Side-chain swaps in a minibinder against a Mesonia PrcB family protein

A loop methionine, set among threonines, an isoleucine and several acidic residues, distinguished the binding site on the target, the protease complex subunit PrcB family protein from Mesonia. All structures and binding effects described here were predicted by computation, and none was measured in a laboratory.

Target sequence: MKAALGIFILAFSLISCNTMQRTHITQDSLALVGAGNLYGNGEENLEPNTTVIRQSSEWEQIKRKMDAINATTSSFKGLPVNFENEMVLAIISDIKTTGGYAIDVLGVEEKDEEIIINYTMHRPEGVASTVMTQPYYVAKLPKRDKPVRFVKQK

Starting binder, 64 residues: DDADIDKNSPEYRHFMIFIRQSLRRIASGEADIDELIEDLYKLKRNPDYRAYVRAFLRLLRRLQ

Computed backbone of the complex, before any changes:
Amino acid sequence: MKAALGIFILAFSLISCNTMQRTHITQDSLALVGAGNLYGNGEENLEPNTTVIRQSSEWEQIKRKMDAINATTSSFKGLPVNFENEMVLAIISDIKTTGGYAIDVLGVEEKDEEIIINYTMHRPEGVASTVMTQPYYVAKLPKRDKPVRFVKQK
Amino acid sequence: DDADIDKNSPEYRHFMIFIRQSLRRIASGEADIDELIEDLYKLKRNPDYRAYVRAFLRLLRRLQ
């Protein structure tokens, strides 16, 4: 009994030690939910914005807007989002006058006081269709209470 | 002249959404007028938007 209890306590201590080491957020912590273009010609009523979504009500609202014209979120992965442990990053671009634009996240860096998201816009290569599109990038991360700063790279 | 512009069409509505968004970005310093003009020349290739683009470009030239 005492020896078995001692081994059990030691095993718990080792497990606790491993779980107490918080995983540092990197780009590998980012789980893509969906990236692409809105094709509603601006009628989704989505302003260009970079935002962090920490509440299910706000998440449901952005999904409703993205689905206002086309079933955009039907291709989303990693649903449902668990806002107890996760948060959503959303990058909504301005409207483009061609297809072929894409948002790409180049890096994720967690610092003591903030998380930095470095992203860029890939321009179309060669001839692109003349259609209005609105690029978006939606991903989830482990929940953090610190601010998130979005930095657009050239 | 703008007499031929159909302001009740979906295309006019979509064009005006794009223009208002572009002008807001210019006013905030996130874009400049040359970027808008470049985008307008691309959009002019689309016959659905061509008349709206031409009318807006004429307006911009009159403001000089």

Each design was made from, and compared with, the best sequence so far, called the parent sequence. Swaps always refer to the binder, and target residues are marked as such.

Y to H at position 49 replaced a loop tyrosine that rested against target M132. The calculation strongly disfavored this design. Histidine still reached the methionine, but binder D39 lost its backbone hydrogen bond to target T97, and binder R45 left target T130. The smaller, more polar ring probably covered the methionine less well.

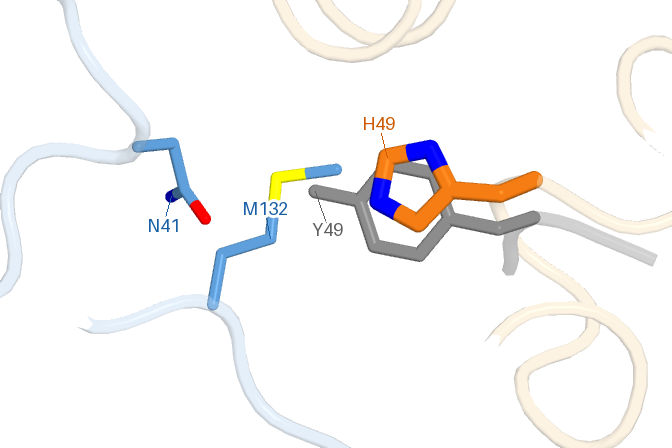
Y to H at position 49, with the old side chain in gray, the new one in orange, and target N41 and M132 in blue. The close-ups each come from a single predicted structure, whose polar contacts are dashed; only those that persist from model to model count as bonds in the text.

L to P at position 43 removed a helix 2 leucine that touched target T97 and M132. The swap was predicted to be severely damaging, and no reliable binding geometry emerged. Proline lacks a backbone amide hydrogen and likely disrupted the helix.

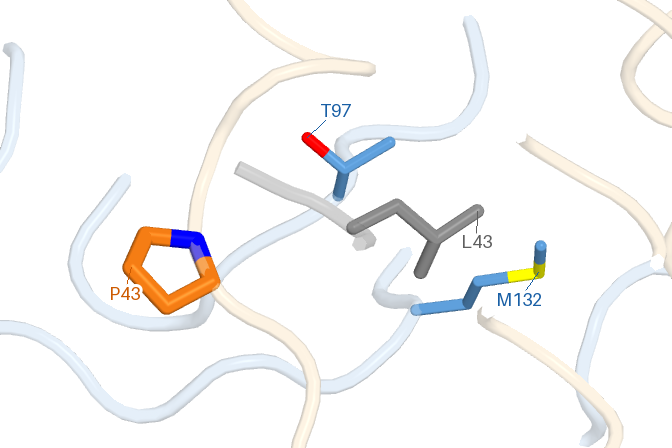
L to P at position 43, overlaid on the parent pose beside target T97 and M132.

L to F at position 43 exchanged the same leucine for an aromatic residue. This design was predicted to bind more tightly and became the parent sequence. Phenylalanine kept target T97 and M132 and added target T130 and V131. The broader nonpolar coverage apparently outweighed the loss of binder D39's hydrogen bond. Binder K42 also left target T98 and the like-charged target R123.

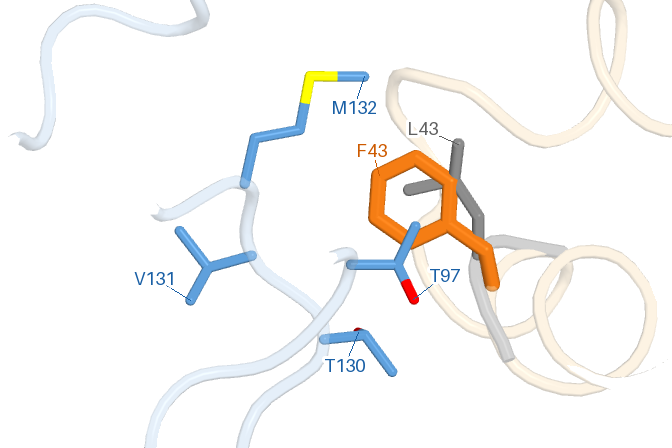
L to F at position 43, with target T97, T130, V131 and M132.

F to Y at position 18 added a hydroxyl to a helix 1 ring lying against target I95, T97 and M132. The swap was expected to enhance affinity and was carried forward. Tyrosine touched the same residues with no new hydrogen bond, while binder F43 lost target V131, so the contacts did not explain the gain.

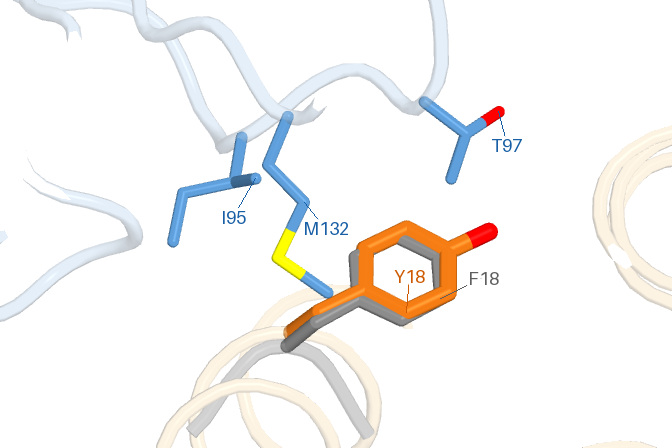
F to Y at position 18, with target I95, T97 and M132.

Y to E at position 41 altered a helix 2 residue with no persistent target contact. It was predicted to be tolerated, with about equal binding, and the parent sequence was retained. Glutamate likewise found no partner, although binder F43 regained target V131.

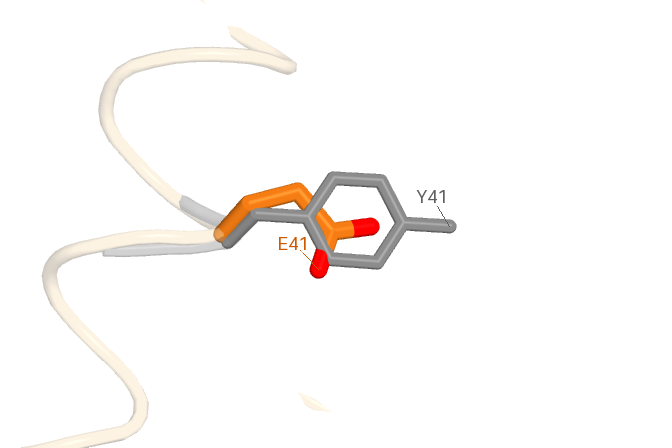
Y to E at position 41, with no target residue near enough to draw.

One design combined R to N at position 13, H to K at position 14 and R to K at position 20. Binder R13 and R20 had formed salt bridges with target E43 and E47, respectively, while H14 had touched target N41 and M132 and hydrogen-bonded to target E43. The design was predicted to bind far more weakly. The salt bridges and hydrogen bond vanished, and K14 kept only its packing against target N41 and E43. Losing these polar links probably mattered, though no single swap could be blamed.

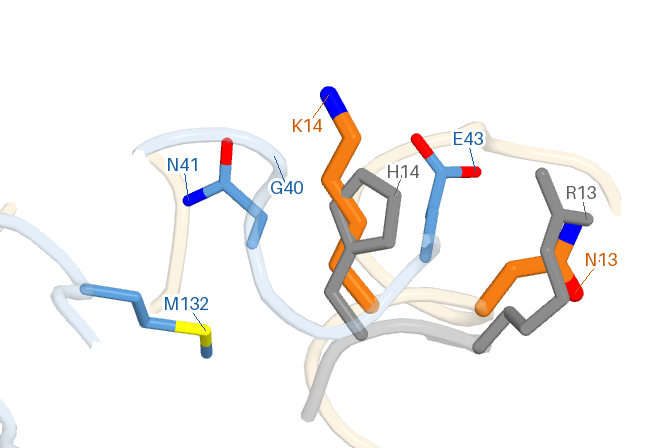
H to K at position 14 and R to N at position 13, with target G40, N41, E43 and M132.

F to V at position 15 shrank a helix 1 residue that only grazed target M132. The calculation disfavored it. Valine stayed similarly peripheral, but binder Y49 lost the methionine while binder F43 gained target V131. The phenylalanine may have helped position its neighbors.

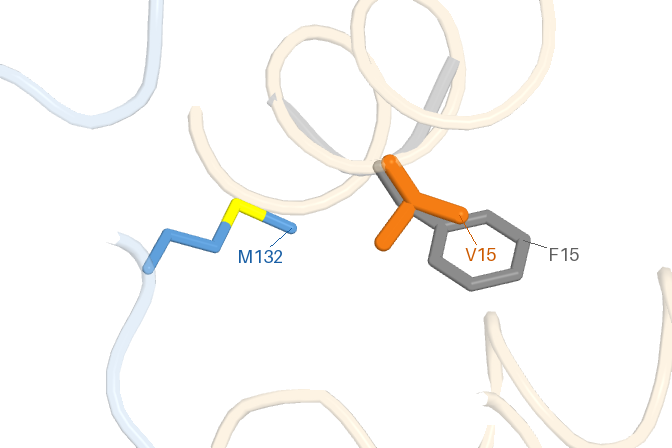
F to V at position 15, with target M132.

I to M at position 17 replaced the side chain seated on target G42. This swap was expected to reduce affinity sharply. Methionine met the same glycine, leaving the result unexplained by contacts. A rigid, branched side chain may fit that backbone better than a flexible one.

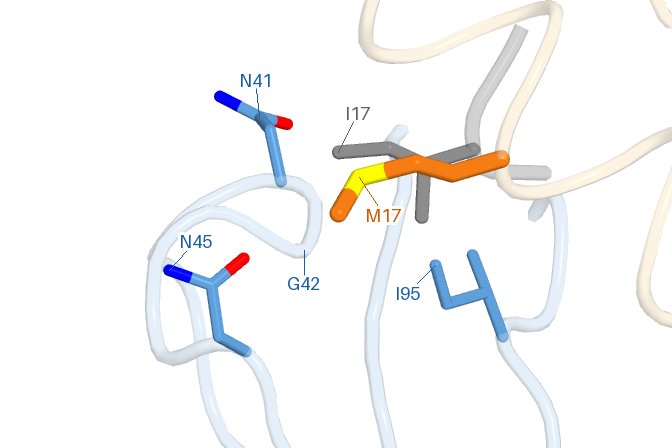
I to M at position 17, with target N41, G42, N45 and I95.

S to A at position 9 changed a loop residue that did not engage the target. Predicted binding was essentially unchanged, and the swap was not kept. Alanine also stayed outside the interface.

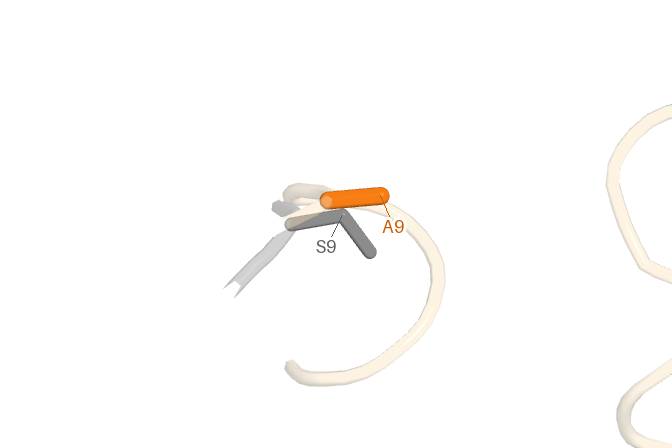
S to A at position 9, with no target residue close enough to show.

N to K at position 46 replaced a loop asparagine hydrogen-bonded to the backbone of target T130. It was predicted to be highly damaging. Lysine kept that bond and leaned on the threonine, but binder F43 lost target T130, binder Y18 lost target M132, and binder K42 approached the positive target R123. The longer chain may have unsettled the aromatic packing.

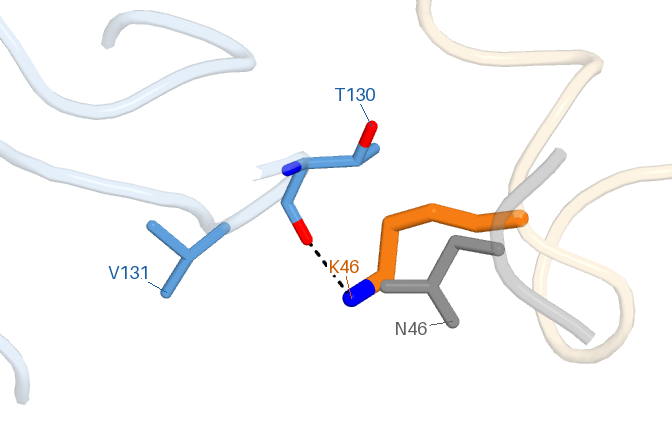
N to K at position 46, with target T130 and V131.

D to N at position 39, Y to E at position 41 and F to E at position 56 were made together. Binder D39 had brushed target T97, and the others had no lasting target contact. The calculation favored this design, which became the parent sequence. The new residues were equally peripheral. Elsewhere, binder Q21 gained target D94, R20 lost its bridge to target E47, and R25 no longer lay near target K96 and K152. Altered charge balance may have helped, but credit could not be assigned, and the position 41 swap alone had been neutral.

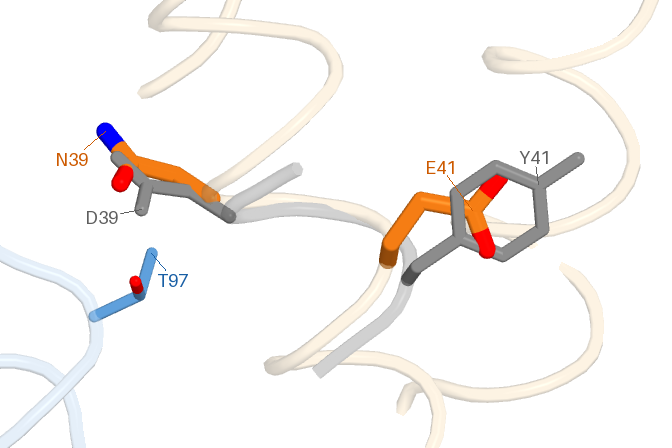
D to N at position 39 and Y to E at position 41, with target T97.

I to F at position 17, R to K at position 24 and N to I at position 46 changed the partners of target G42, E47 and the T130 backbone, respectively. Much weaker binding was predicted, and the binder could not be placed with confidence. Crowding at the glycine and loss of the asparagine's polar group were both plausible causes.

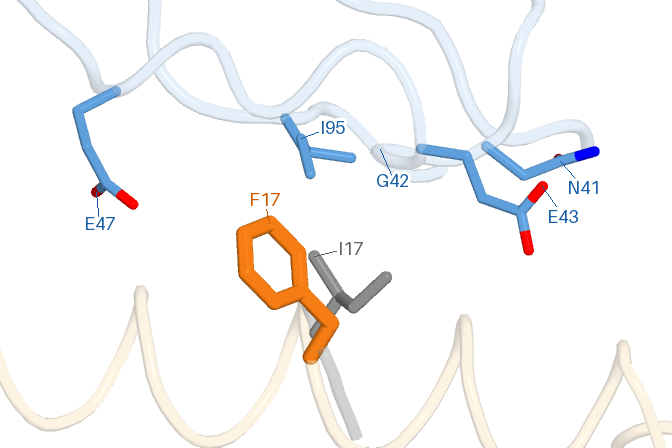
I to F at position 17, overlaid on the parent pose near target N41, G42, E43, E47 and I95.

Y to Q at position 49 removed the ring lying on target M132. The swap was expected to reduce affinity greatly. Glutamine hardly reached the methionine, suggesting, as histidine had, that this position needed tyrosine's broad surface.

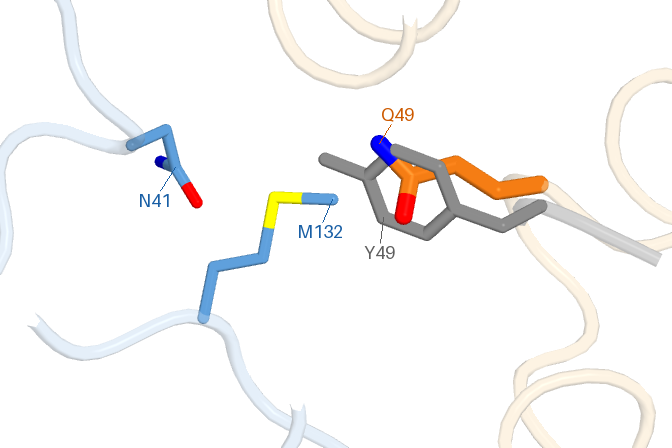
Y to Q at position 49, with target N41 and M132.

Another design joined Y to D at position 18, R to M at position 25 and Y to F at position 49. Binder Y18 had covered target I95, T97 and M132, R25 had paired with target D94, and Y49 had touched the methionine. The calculation heavily disfavored the combination and gave no dependable pose. Placing a charge on a largely nonpolar patch while removing a salt bridge probably contributed.

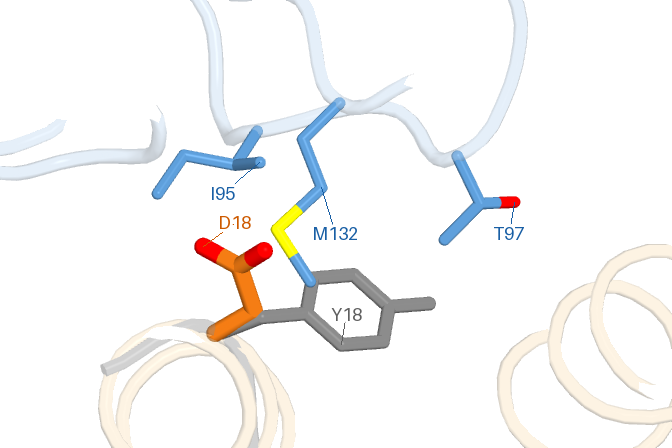
Y to D at position 18, overlaid on the parent pose with target I95, T97 and M132.

F to M at position 15, Q to A at position 21 and Y to T at position 49 came next. Binder Q21 had nestled against target P48, D94 and I95, hydrogen-bonding to the isoleucine's backbone, while F15 had skimmed target M132 and Y49 had rested on it. The set was predicted to be very damaging, and the complex was left uncertain. Alanine cannot form that hydrogen bond and threonine offers little cover, but their effects were not separated.

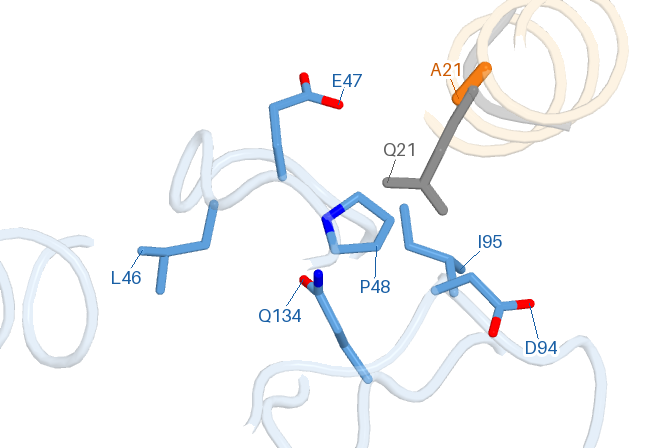
Q to A at position 21, overlaid on the parent pose near target P48, D94 and I95.

F to P at position 43 removed the ring spanning target T97, T130, V131 and M132. This design was predicted to bind much more weakly. As with the earlier proline, no convincing pose was found, probably because both the helix and its packing suffered.

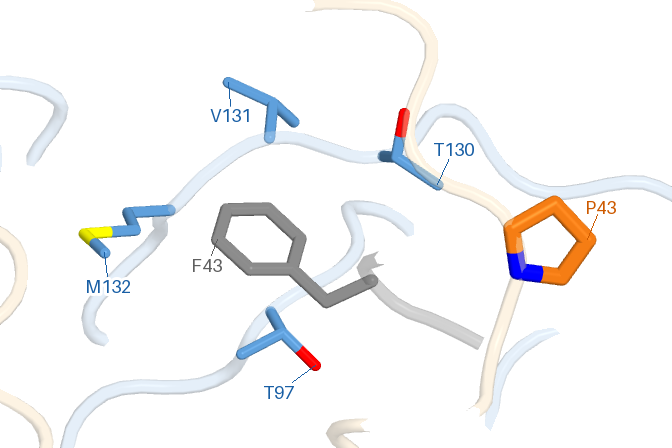
F to P at position 43, overlaid on the parent pose with target T97, T130, V131 and M132.

R to D at position 13, R to F at position 24 and F to R at position 43 replaced the arginines paired with target E43 and E47, along with the same ring. The calculation strongly disfavored the design and could not settle on a binding mode. Aspartate may have repelled target E43, and arginine likely suited the methionine patch poorly.

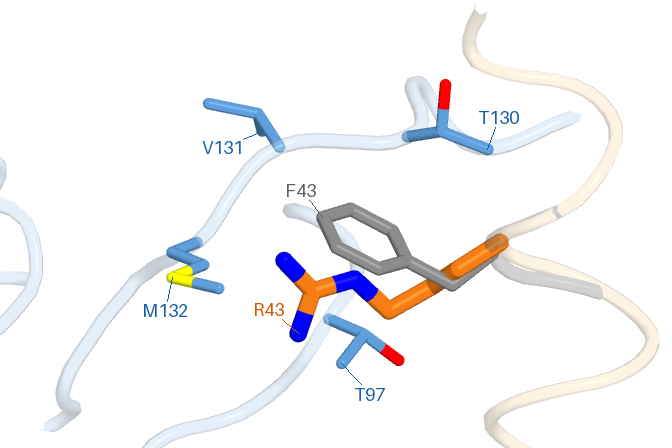
F to R at position 43, overlaid on the parent pose with target T97, T130, V131 and M132.

R to H at position 24, R to N at position 25 and R to H at position 45 replaced arginines that had, respectively, bridged to target E47, bridged to target D94 and touched target T130. Together they were expected to reduce affinity substantially. Neither histidine held a target contact, and N25 made only a hydrogen bond to target D94. Binder R20 regained target E47, apparently without making up for the lost charge pairs.

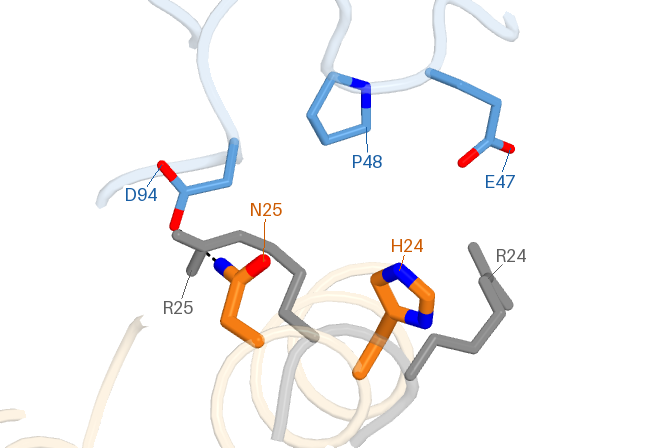
R to N at position 25 and R to H at position 24, with target E47, P48 and D94.

The best design overall carried F to Y at position 18, D to N at position 39, Y to E at position 41, L to F at position 43 and F to E at position 56. It was predicted to bind far more tightly than the starting binder, with a confidently modelled interface.

Final sequence: DDADIDKNSPEYRHFMIYIRQSLRRIASGEADIDELIENLEKFKRNPDYRAYVRAELRLLRRLQ

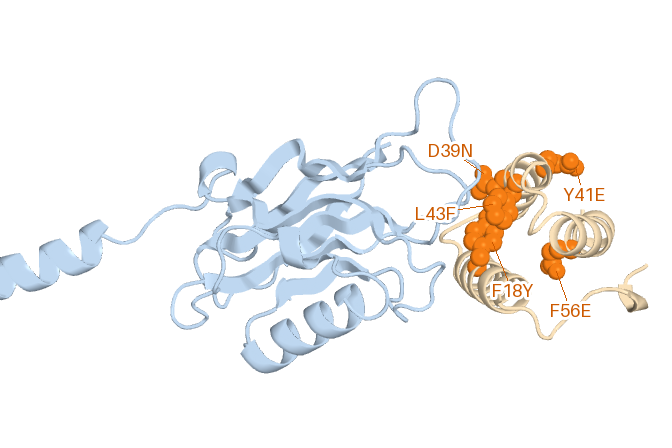
The final complex, with the target in pale blue, the binder in pale orange and the side chains that differ from the start as orange spheres.

The predictions favored a binder that surrounded target M132 with the large aromatic rings of Y18, F43 and Y49, apparently supported by F15. Around them, the favored design placed branched I17 against target G42, used the amides of Q21 and N46 to bond with the target backbone at I95 and T130, and rested R45 on target T130. It met the acidic residues with R13 and H14 at target E43, R24 at target E47 and R25 at target D94, although these positions and Q21 were changed only in combination. Binder positions 9 and 41 tolerated the swaps tried. The calculation disfavored proline at position 43, smaller polar residues at 49, valine at 15, methionine at 17, lysine at 46, and combinations that removed the pairings with the acidic residues or put charge on the methionine patch.